# Editing a helical minibinder against a BFN domain protein

The starting design is a 92-residue minibinder that lays its helices against a BFN domain-containing protein from Thermoprotei.

Target sequence: MTKKENGEYLRVVEVEAYVLPGNPSTPVIMLKLEEDKELTLYYVPYEIVEAINLMGGVDLSIKKIIGRDRESIFDLLASHEDIKNLLSQDLEKVVIDELDIETGLFTAKVFFTDGKNRVVRRMIPSHAVFLAVMSGKPIFVKKKLAETQNYRA

Starting binder: MSRRERYRRRFEEAYEFGGVPSVLDVVRQYHLIRAINYARIELEEALEEGDRAATVFWARALARALRKREDFLEFVRRRTGDDFVEFLRRLR

Predicted complex (target, then binder):
């Protein structure tokens, strides 16, 4: 690892996806980071929250509760072993490294490689986190961005 | 208390202040805090590096982010009241 990567990023050590109370409720993904820090994504797709929990063996049954017992694309991707295997071969890592100061929204970069070339795609962070969880690949957060949630002036 | 429990309590309290609009305000406040903190961090770095152009840029960005939050909180005050504004100001 270069000094840039070691000194600039924190690894995600746990991904928690859940729904906060309210009406309507607030689906979130909480990224637990090294150094006991966190980064929270708000108003993520309910389907992603459900799919992430199901991959961890927990069925939230959100679809049943809202009467939409239909597969999402996230369910399809998570259940298809050939797609998972193919993604695991090509997906290298996910990095959350960009903040739009006007909206407060993050952007993630998803790194793909075929061993010869590297392709980087900018993605919605919750979607990128889903891909990483699905494929068993690491997630990193730029330390400066983590500090926006843990800032002590 | 766990981070999850802390967030649950915050959102429950917001809902009791003013229902759905107040829950949305919690998320809006967190995004505003995020922008303010980012501008502060960038300004601190620009000052440490002696980069005058970056210092001016990020000082202006910080001022804009702070005004945006105060405008938001004034709107919330008129809709929901001072107690809820105080609640939002305590969020971290």
């Amino acid at each position: 690892m270069t000094k840039k990567e070691n000194g600039e990023y924190l690894r995600v050590v746990e991904v928690e996806a859940y729904v906060l109370p309210g009406n309507p409720s607030t689906p979130v993904i909480m990224l637990k980071l090294e150094e006991d820090k966190e980064l929270t994504l708000y108003y993520v797709p309910y389907e992603i929250v459900e799919a992430i929990n199901l991959m961890g063996g927990v069925d939230l049954s959100i679809k049943k509760i809202i009467g939409r017992d239909r597969e999402s694309i996230f369910d399809l991707l998570a259940s298809h072993e050939d797609i998972k295997n193919l993604l695991s071969q090509d997906l290298e890592k996910v990095v959350i490294d960009e903040l739009d100061i006007e909206t407060g929204l993050f952007t993630a970069k998803v790194f793909f490689t075929d061993g010869k070339n590297r392709v980087v795609r900018r993605m919605i962070p919750s979607h990128a986190v889903f891909l990483a969880v699905m494929s068993g690949k690491p997630i990193f957060v730029k330390k400066k961005l983590a500090e926006t949630q843990n800032y002590r002036a | 208390m766990s981070r999850r429990e802390r967030y649950r309590r915050r959102f429950e309290e917001a809902y009791e202040f003013g229902g759905v609009p107040s829950v949305l305000d919690v998320v809006r406040q967190y995004h505003l805090i995020r922008a303010i903190n980012y501008a502060r961090i960038e300004l601190e770095e620009a000052l440490e590096e002696g980069d005058r152009a970056a210092t001016v840029f990020w000082a202006r960005a910080l001022a804009r982010a702070l005004r945006k939050r105060e405008d938001f909180l004034e709107f919330v005050r008129r809709r929901t009241g001072d107690d809820f504004v105080e609640f939002l100001r305590r969020l971290r």

The structures and binding effects described here are computed predictions, and none has been measured.

Binder helix 1 lies across target Y18, L20, P21, M30 and E38. Helix 2 runs from the target's N23–P24 loop, past Y42 and G104, to the helix bearing K144. Helix 3 reaches target E102. Every edit is to the binder, and each mutant is compared with the baseline, the best design so far.

## Mutant 1

Problem: If the R4K mutant were made, would it lose grip on the target?

Solution: Yes, its predicted grip loosens. In helix 1, both arginine and lysine rest against target Y18, so the contacts do not explain the loss. Arginine's flat guanidinium group may suit the aromatic ring better. The baseline keeps R4.

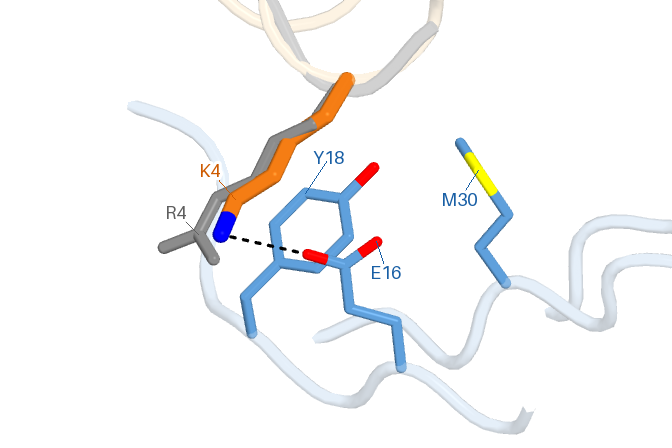
R4K beside target E16, Y18 and M30, with the old side chain gray, the new one orange and the target's residues blue. Throughout, dashed lines are the polar contacts of just the one model drawn; the description keeps to bonds found in a majority of the models.

## Mutant 2

Problem: Does R3E make this a better binder?

Solution: No, it is predicted to be worse. R3, in helix 1, forms salt bridges with target D36 and E38 and a hydrogen bond to the D36 backbone. Glutamate still touches M30 and E38 but loses those links, and probably repels E38. Binder Y7 also loses its hydrogen bond to E38. R3 stays.

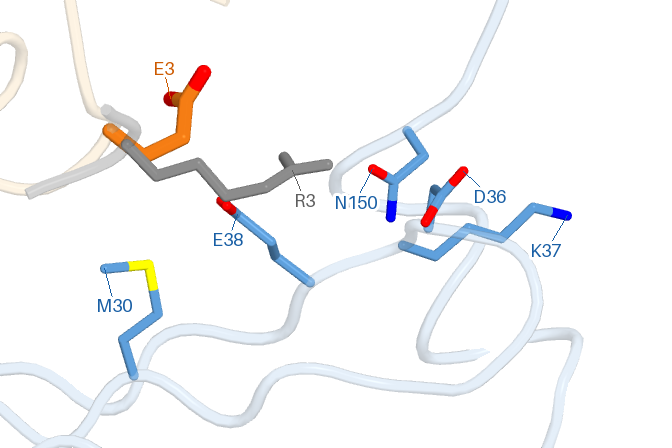
R3E with target M30, D36, K37, E38 and N150.

## Mutant 3

Problem: Is A35N/K68F a stronger binder, a weaker one, or unchanged?

Solution: Much weaker, by prediction. In the baseline, A35 of helix 2 sits against target I101, and K68 of helix 3 hydrogen-bonds to the E102 backbone. The mutant cannot be placed reliably on the target. Asparagine may be too large or polar beside I101, and phenylalanine cannot donate lysine's bond, but the effects are not separable. Both edits are dropped.

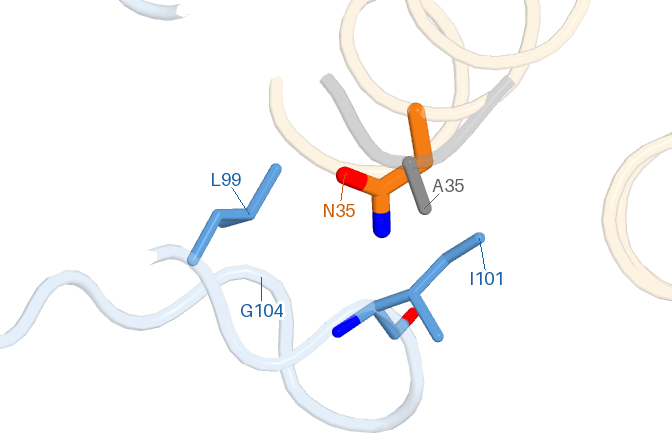
A35N, with the mutant laid onto the baseline's pose, near target L99, I101 and G104.

## Mutant 4

Problem: Does A61R improve recognition of the target?

Solution: No, predicted recognition worsens sharply. A61, in helix 3, only grazes target I101, and with arginine there no dependable binding arrangement emerges. A long, charged side chain may not fit beside this hydrophobic residue. A61 stays.

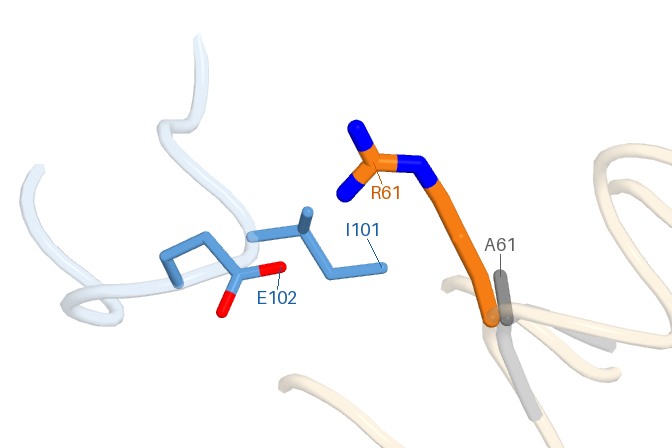
A61R, with the mutant laid onto the baseline's pose, near target I101 and E102.

## Mutant 5

Problem: Does R3I/R40S help, hurt, or make no difference?

Solution: It hurts predicted binding badly. Isoleucine at position 3 still touches target M30 and E38 but gives up both salt bridges and the bond to the D36 backbone. In helix 2, S40 touches target Y151, as R40 does. The lost charge pairing is a plausible cause, though R40S may contribute. Neither edit is kept.

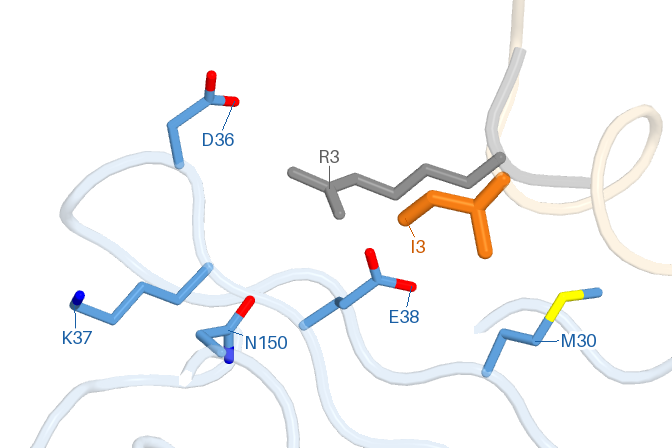
R3I with target M30, D36, K37, E38 and N150.

## Mutant 6

Problem: Would the K68M mutant lose its hold on the target?

Solution: Yes, its hold is expected to weaken. Methionine is similar to lysine in length but lacks the charged amino group. The hydrogen bond from helix 3 to the target E102 backbone disappears, leaving only a glancing contact. This suggests that the polar tip matters, and K68 stays.

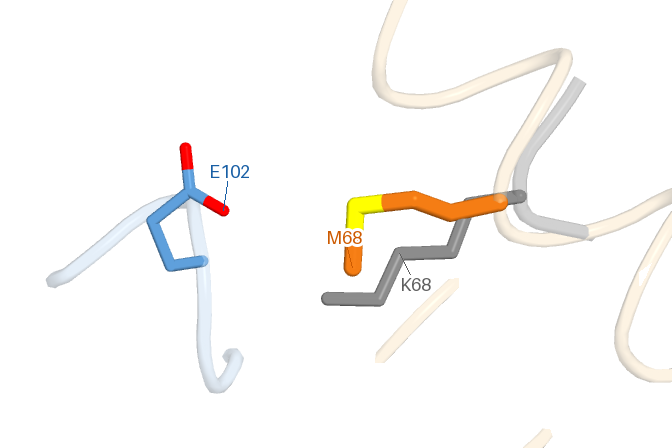
K68M beside target E102.

## Mutant 7

Problem: Does F11L/R34S make a better binder?

Solution: No, the prediction is for a far worse one. F11, in helix 1, nestles among target L20, P21, T26 and Y42. R34, in helix 2, hydrogen-bonds to the backbones of T40 and G104 and lies against L99, G104 and F106. With both side chains shortened, the binder's placement becomes uncertain. Either edit could be responsible, and both are discarded.

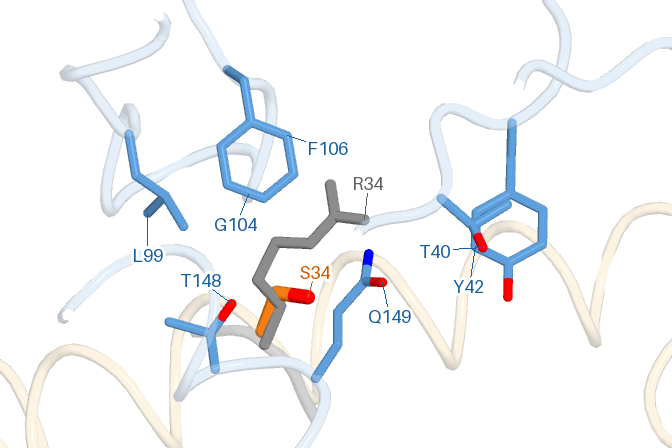
R34S with target T40, Y42, L99, G104, F106, T148 and Q149.

## Mutant 8

Problem: Where does R10I belong: stronger binder, weaker binder, or no change?

Solution: It is a stronger binder, as modelled. Neither residue at this helix 1 position makes lasting contact with the target. Binder R3 even loses its links to target D36, and Y7 its hydrogen bond to E38, so the contacts do not account for the gain. An effect within the binder is possible. R10I joins the baseline.

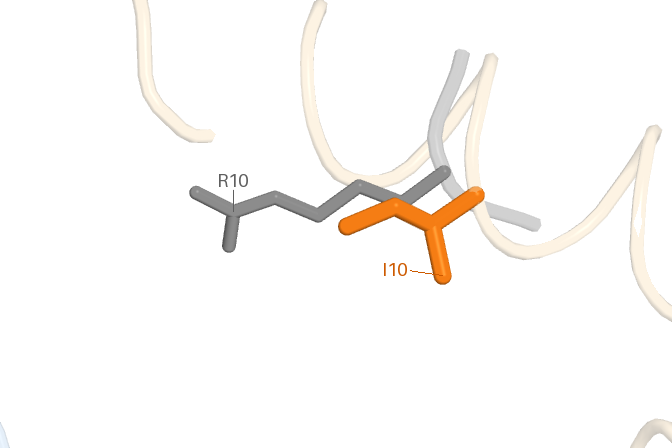
R10I, with no target residue near enough to be drawn.

## Mutant 9

Problem: Does R34S/E45R improve recognition of the target?

Solution: No, computed recognition is far worse, and no reliable complex emerges. Both positions lie in helix 2. Serine is presumably too short to replace R34's bonds to the target T40 and G104 backbones. E45R puts a positive charge where glutamate pairs with target K144. Their shares of the loss are unknown, and neither is kept.

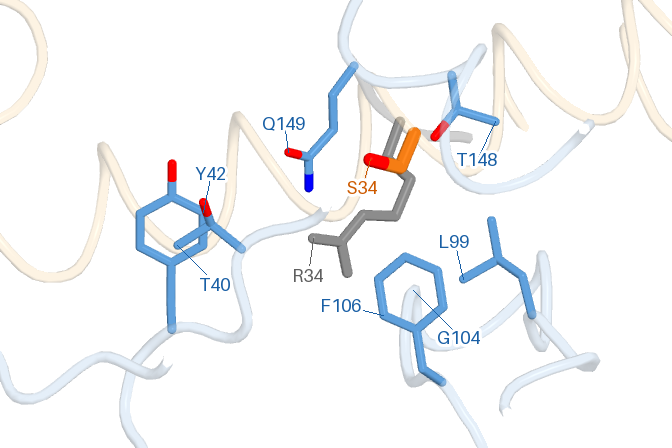
R34S with target T40, Y42, L99, G104, F106, T148 and Q149.

## Mutant 10

Problem: Is V20Q/A53E helpful, harmful, or neutral?

Solution: It is predicted to help. V20, in helix 2, merely brushes target N23 and P24. The longer, polar glutamine settles against both and hydrogen-bonds to their backbones. Position 53, in helix 3, has no consistent target contact before or after.

Elsewhere, binder R3 regains its links to D36 and F11 gains contact with P21, while Y7 loses its packing against Y42. The glutamine bonds offer a likely explanation, but neither edit is tested alone. Both join the baseline.

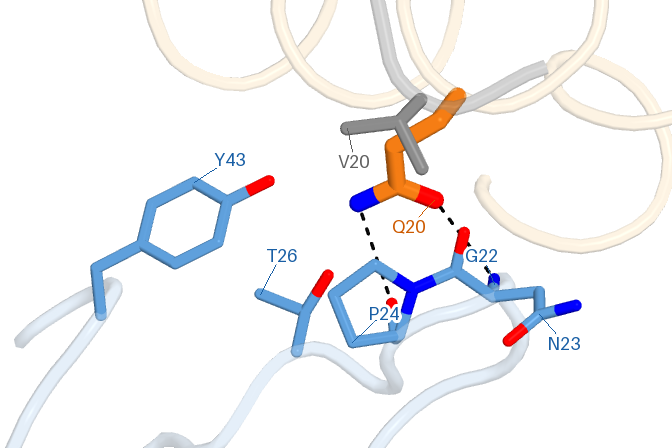
V20Q with target G22, N23, P24, T26 and Y43.

## Mutant 11

Problem: If the E45K mutant were made, would its grip loosen?

Solution: Yes, its predicted grip loosens greatly. E45 forms a salt bridge with target K144, and with lysine in its place the binder has no trustworthy position on the target. Attraction presumably turns to repulsion, which would also fit the E45R in mutant 9. E45 stays.

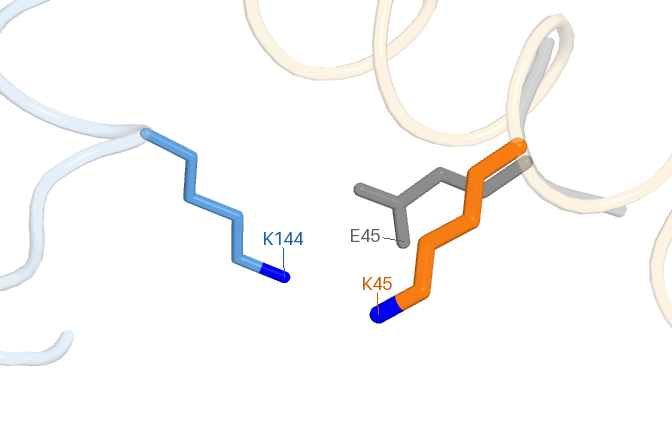
E45K beside target K144.

## Mutant 12

Problem: Does F11Y make this a better binder?

Solution: No, it is expected to be much worse. Tyrosine keeps phenylalanine's contacts with target L20 and T26 but loses P21 and Y42. Nearby, binder Y15 leaves G22 and Q20 leaves N23, although Y38 gains contact with I101. The added hydroxyl may be hard to accommodate in this snug, largely nonpolar site. F11 stays.

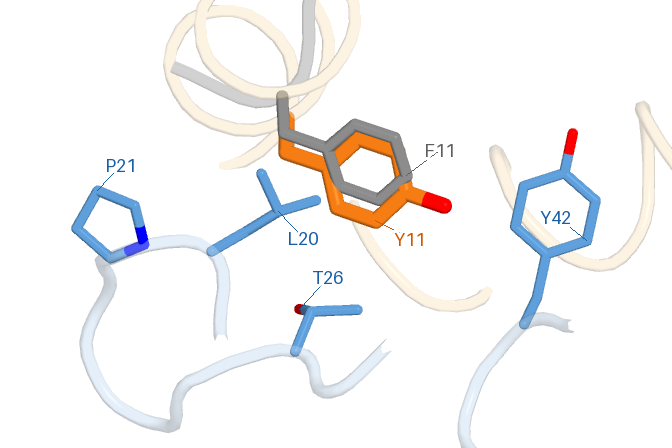
F11Y among target L20, P21, T26 and Y42.

## Mutant 13

Problem: Should R34A be sorted as stronger, weaker, or unchanged?

Solution: Weaker, according to the prediction. Alanine loses the bonds to the target T40 and G104 backbones and only skims L99 and T148. Binder R3 and Y7 also lose contact with M30, and Y7 its bond to Q149, while Y38 gains I101.

Arginine's reach and hydrogen bonding appear useful. The loss is smaller than in either R34S double mutant, so their second edits may add to the damage. R34 stays.

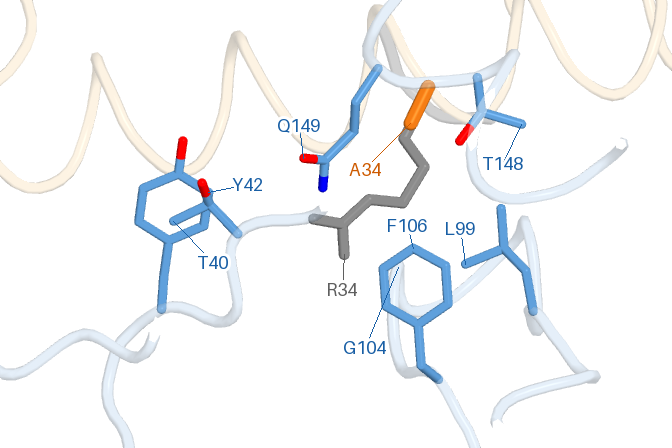
R34A with target T40, Y42, L99, G104, F106, T148 and Q149.

## Mutant 14

Problem: Does R8E/L24H improve recognition of the target?

Solution: No, predicted recognition is about the same. In helix 1, E8 keeps arginine's contact with target P21 and adds L20. In helix 2, H24 keeps leucine's contact with Y43 and adds a hydrogen bond. Binder Y38 also gains I101. These extra contacts bring no clear benefit: both positions may be tolerant, or the edits may offset each other. The baseline is unchanged.

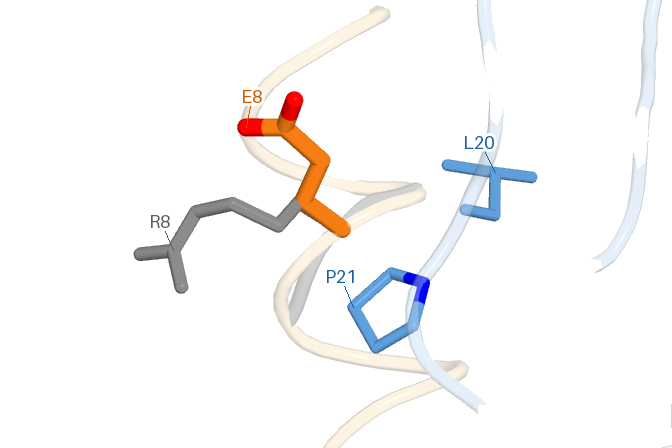
R8E beside target L20 and P21.

## Mutant 15

Problem: Does I41V help, hurt, or leave binding as it is?

Solution: It hurts modelled binding severely. I41, in helix 2, lies against target K144 and E147, probably along their nonpolar stems. Valine, one carbon smaller, loses K144 and scarcely reaches E147. Farther away, binder Y7 loses M30 and its bond to Q149, and Q20 loses its bond to N23, suggesting that the whole binder shifts. I41 stays.

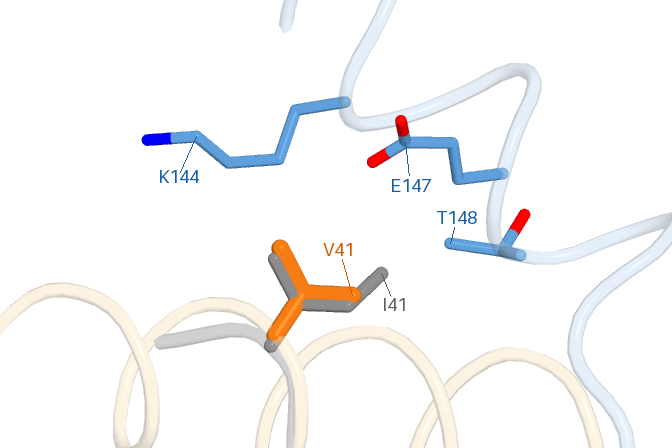
I41V with target K144, E147 and T148.

## The final design and what the target wants

The best design is mutant 10, carrying R10I/V20Q/A53E. It is predicted to bind far better than the start, with a confidently modelled interface.

Final binder: MSRRERYRRIFEEAYEFGGQPSVLDVVRQYHLIRAINYARIELEEALEEGDREATVFWARALARALRKREDFLEFVRRRTGDDFVEFLRRLR

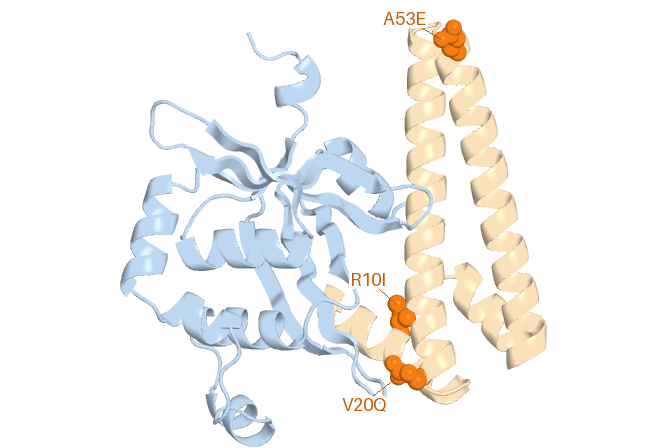
The final complex, with the target pale blue, the binder pale orange and the side chains that differ from the start as orange spheres.

On binder helix 1, the predictions favor arginine at 3, facing target D36 and E38, and arginine over lysine at 4, against Y18. Position 11 suits phenylalanine, without an added hydroxyl, among target L20, P21, T26 and Y42. Isoleucine is preferred to arginine at 10, for reasons the interface does not reveal.

On helix 2, they favor arginine at 34 to reach the target T40 and G104 backbones, isoleucine at 41 against K144 and E147, and glutamate at 45 to pair with K144. Glutamine at 20 bonds to the N23–P24 backbone, though its benefit is seen only together with A53E. Binder Y7 and Y38 also make broad contact but are never edited.

On helix 3, they favor lysine at 68 for target E102 and the small alanine at 61 beside I101. Overall, the predictions argue against placing like charges opposite target E38 or K144, crowding I101, and shortening the binder's side chains at 34 and 41.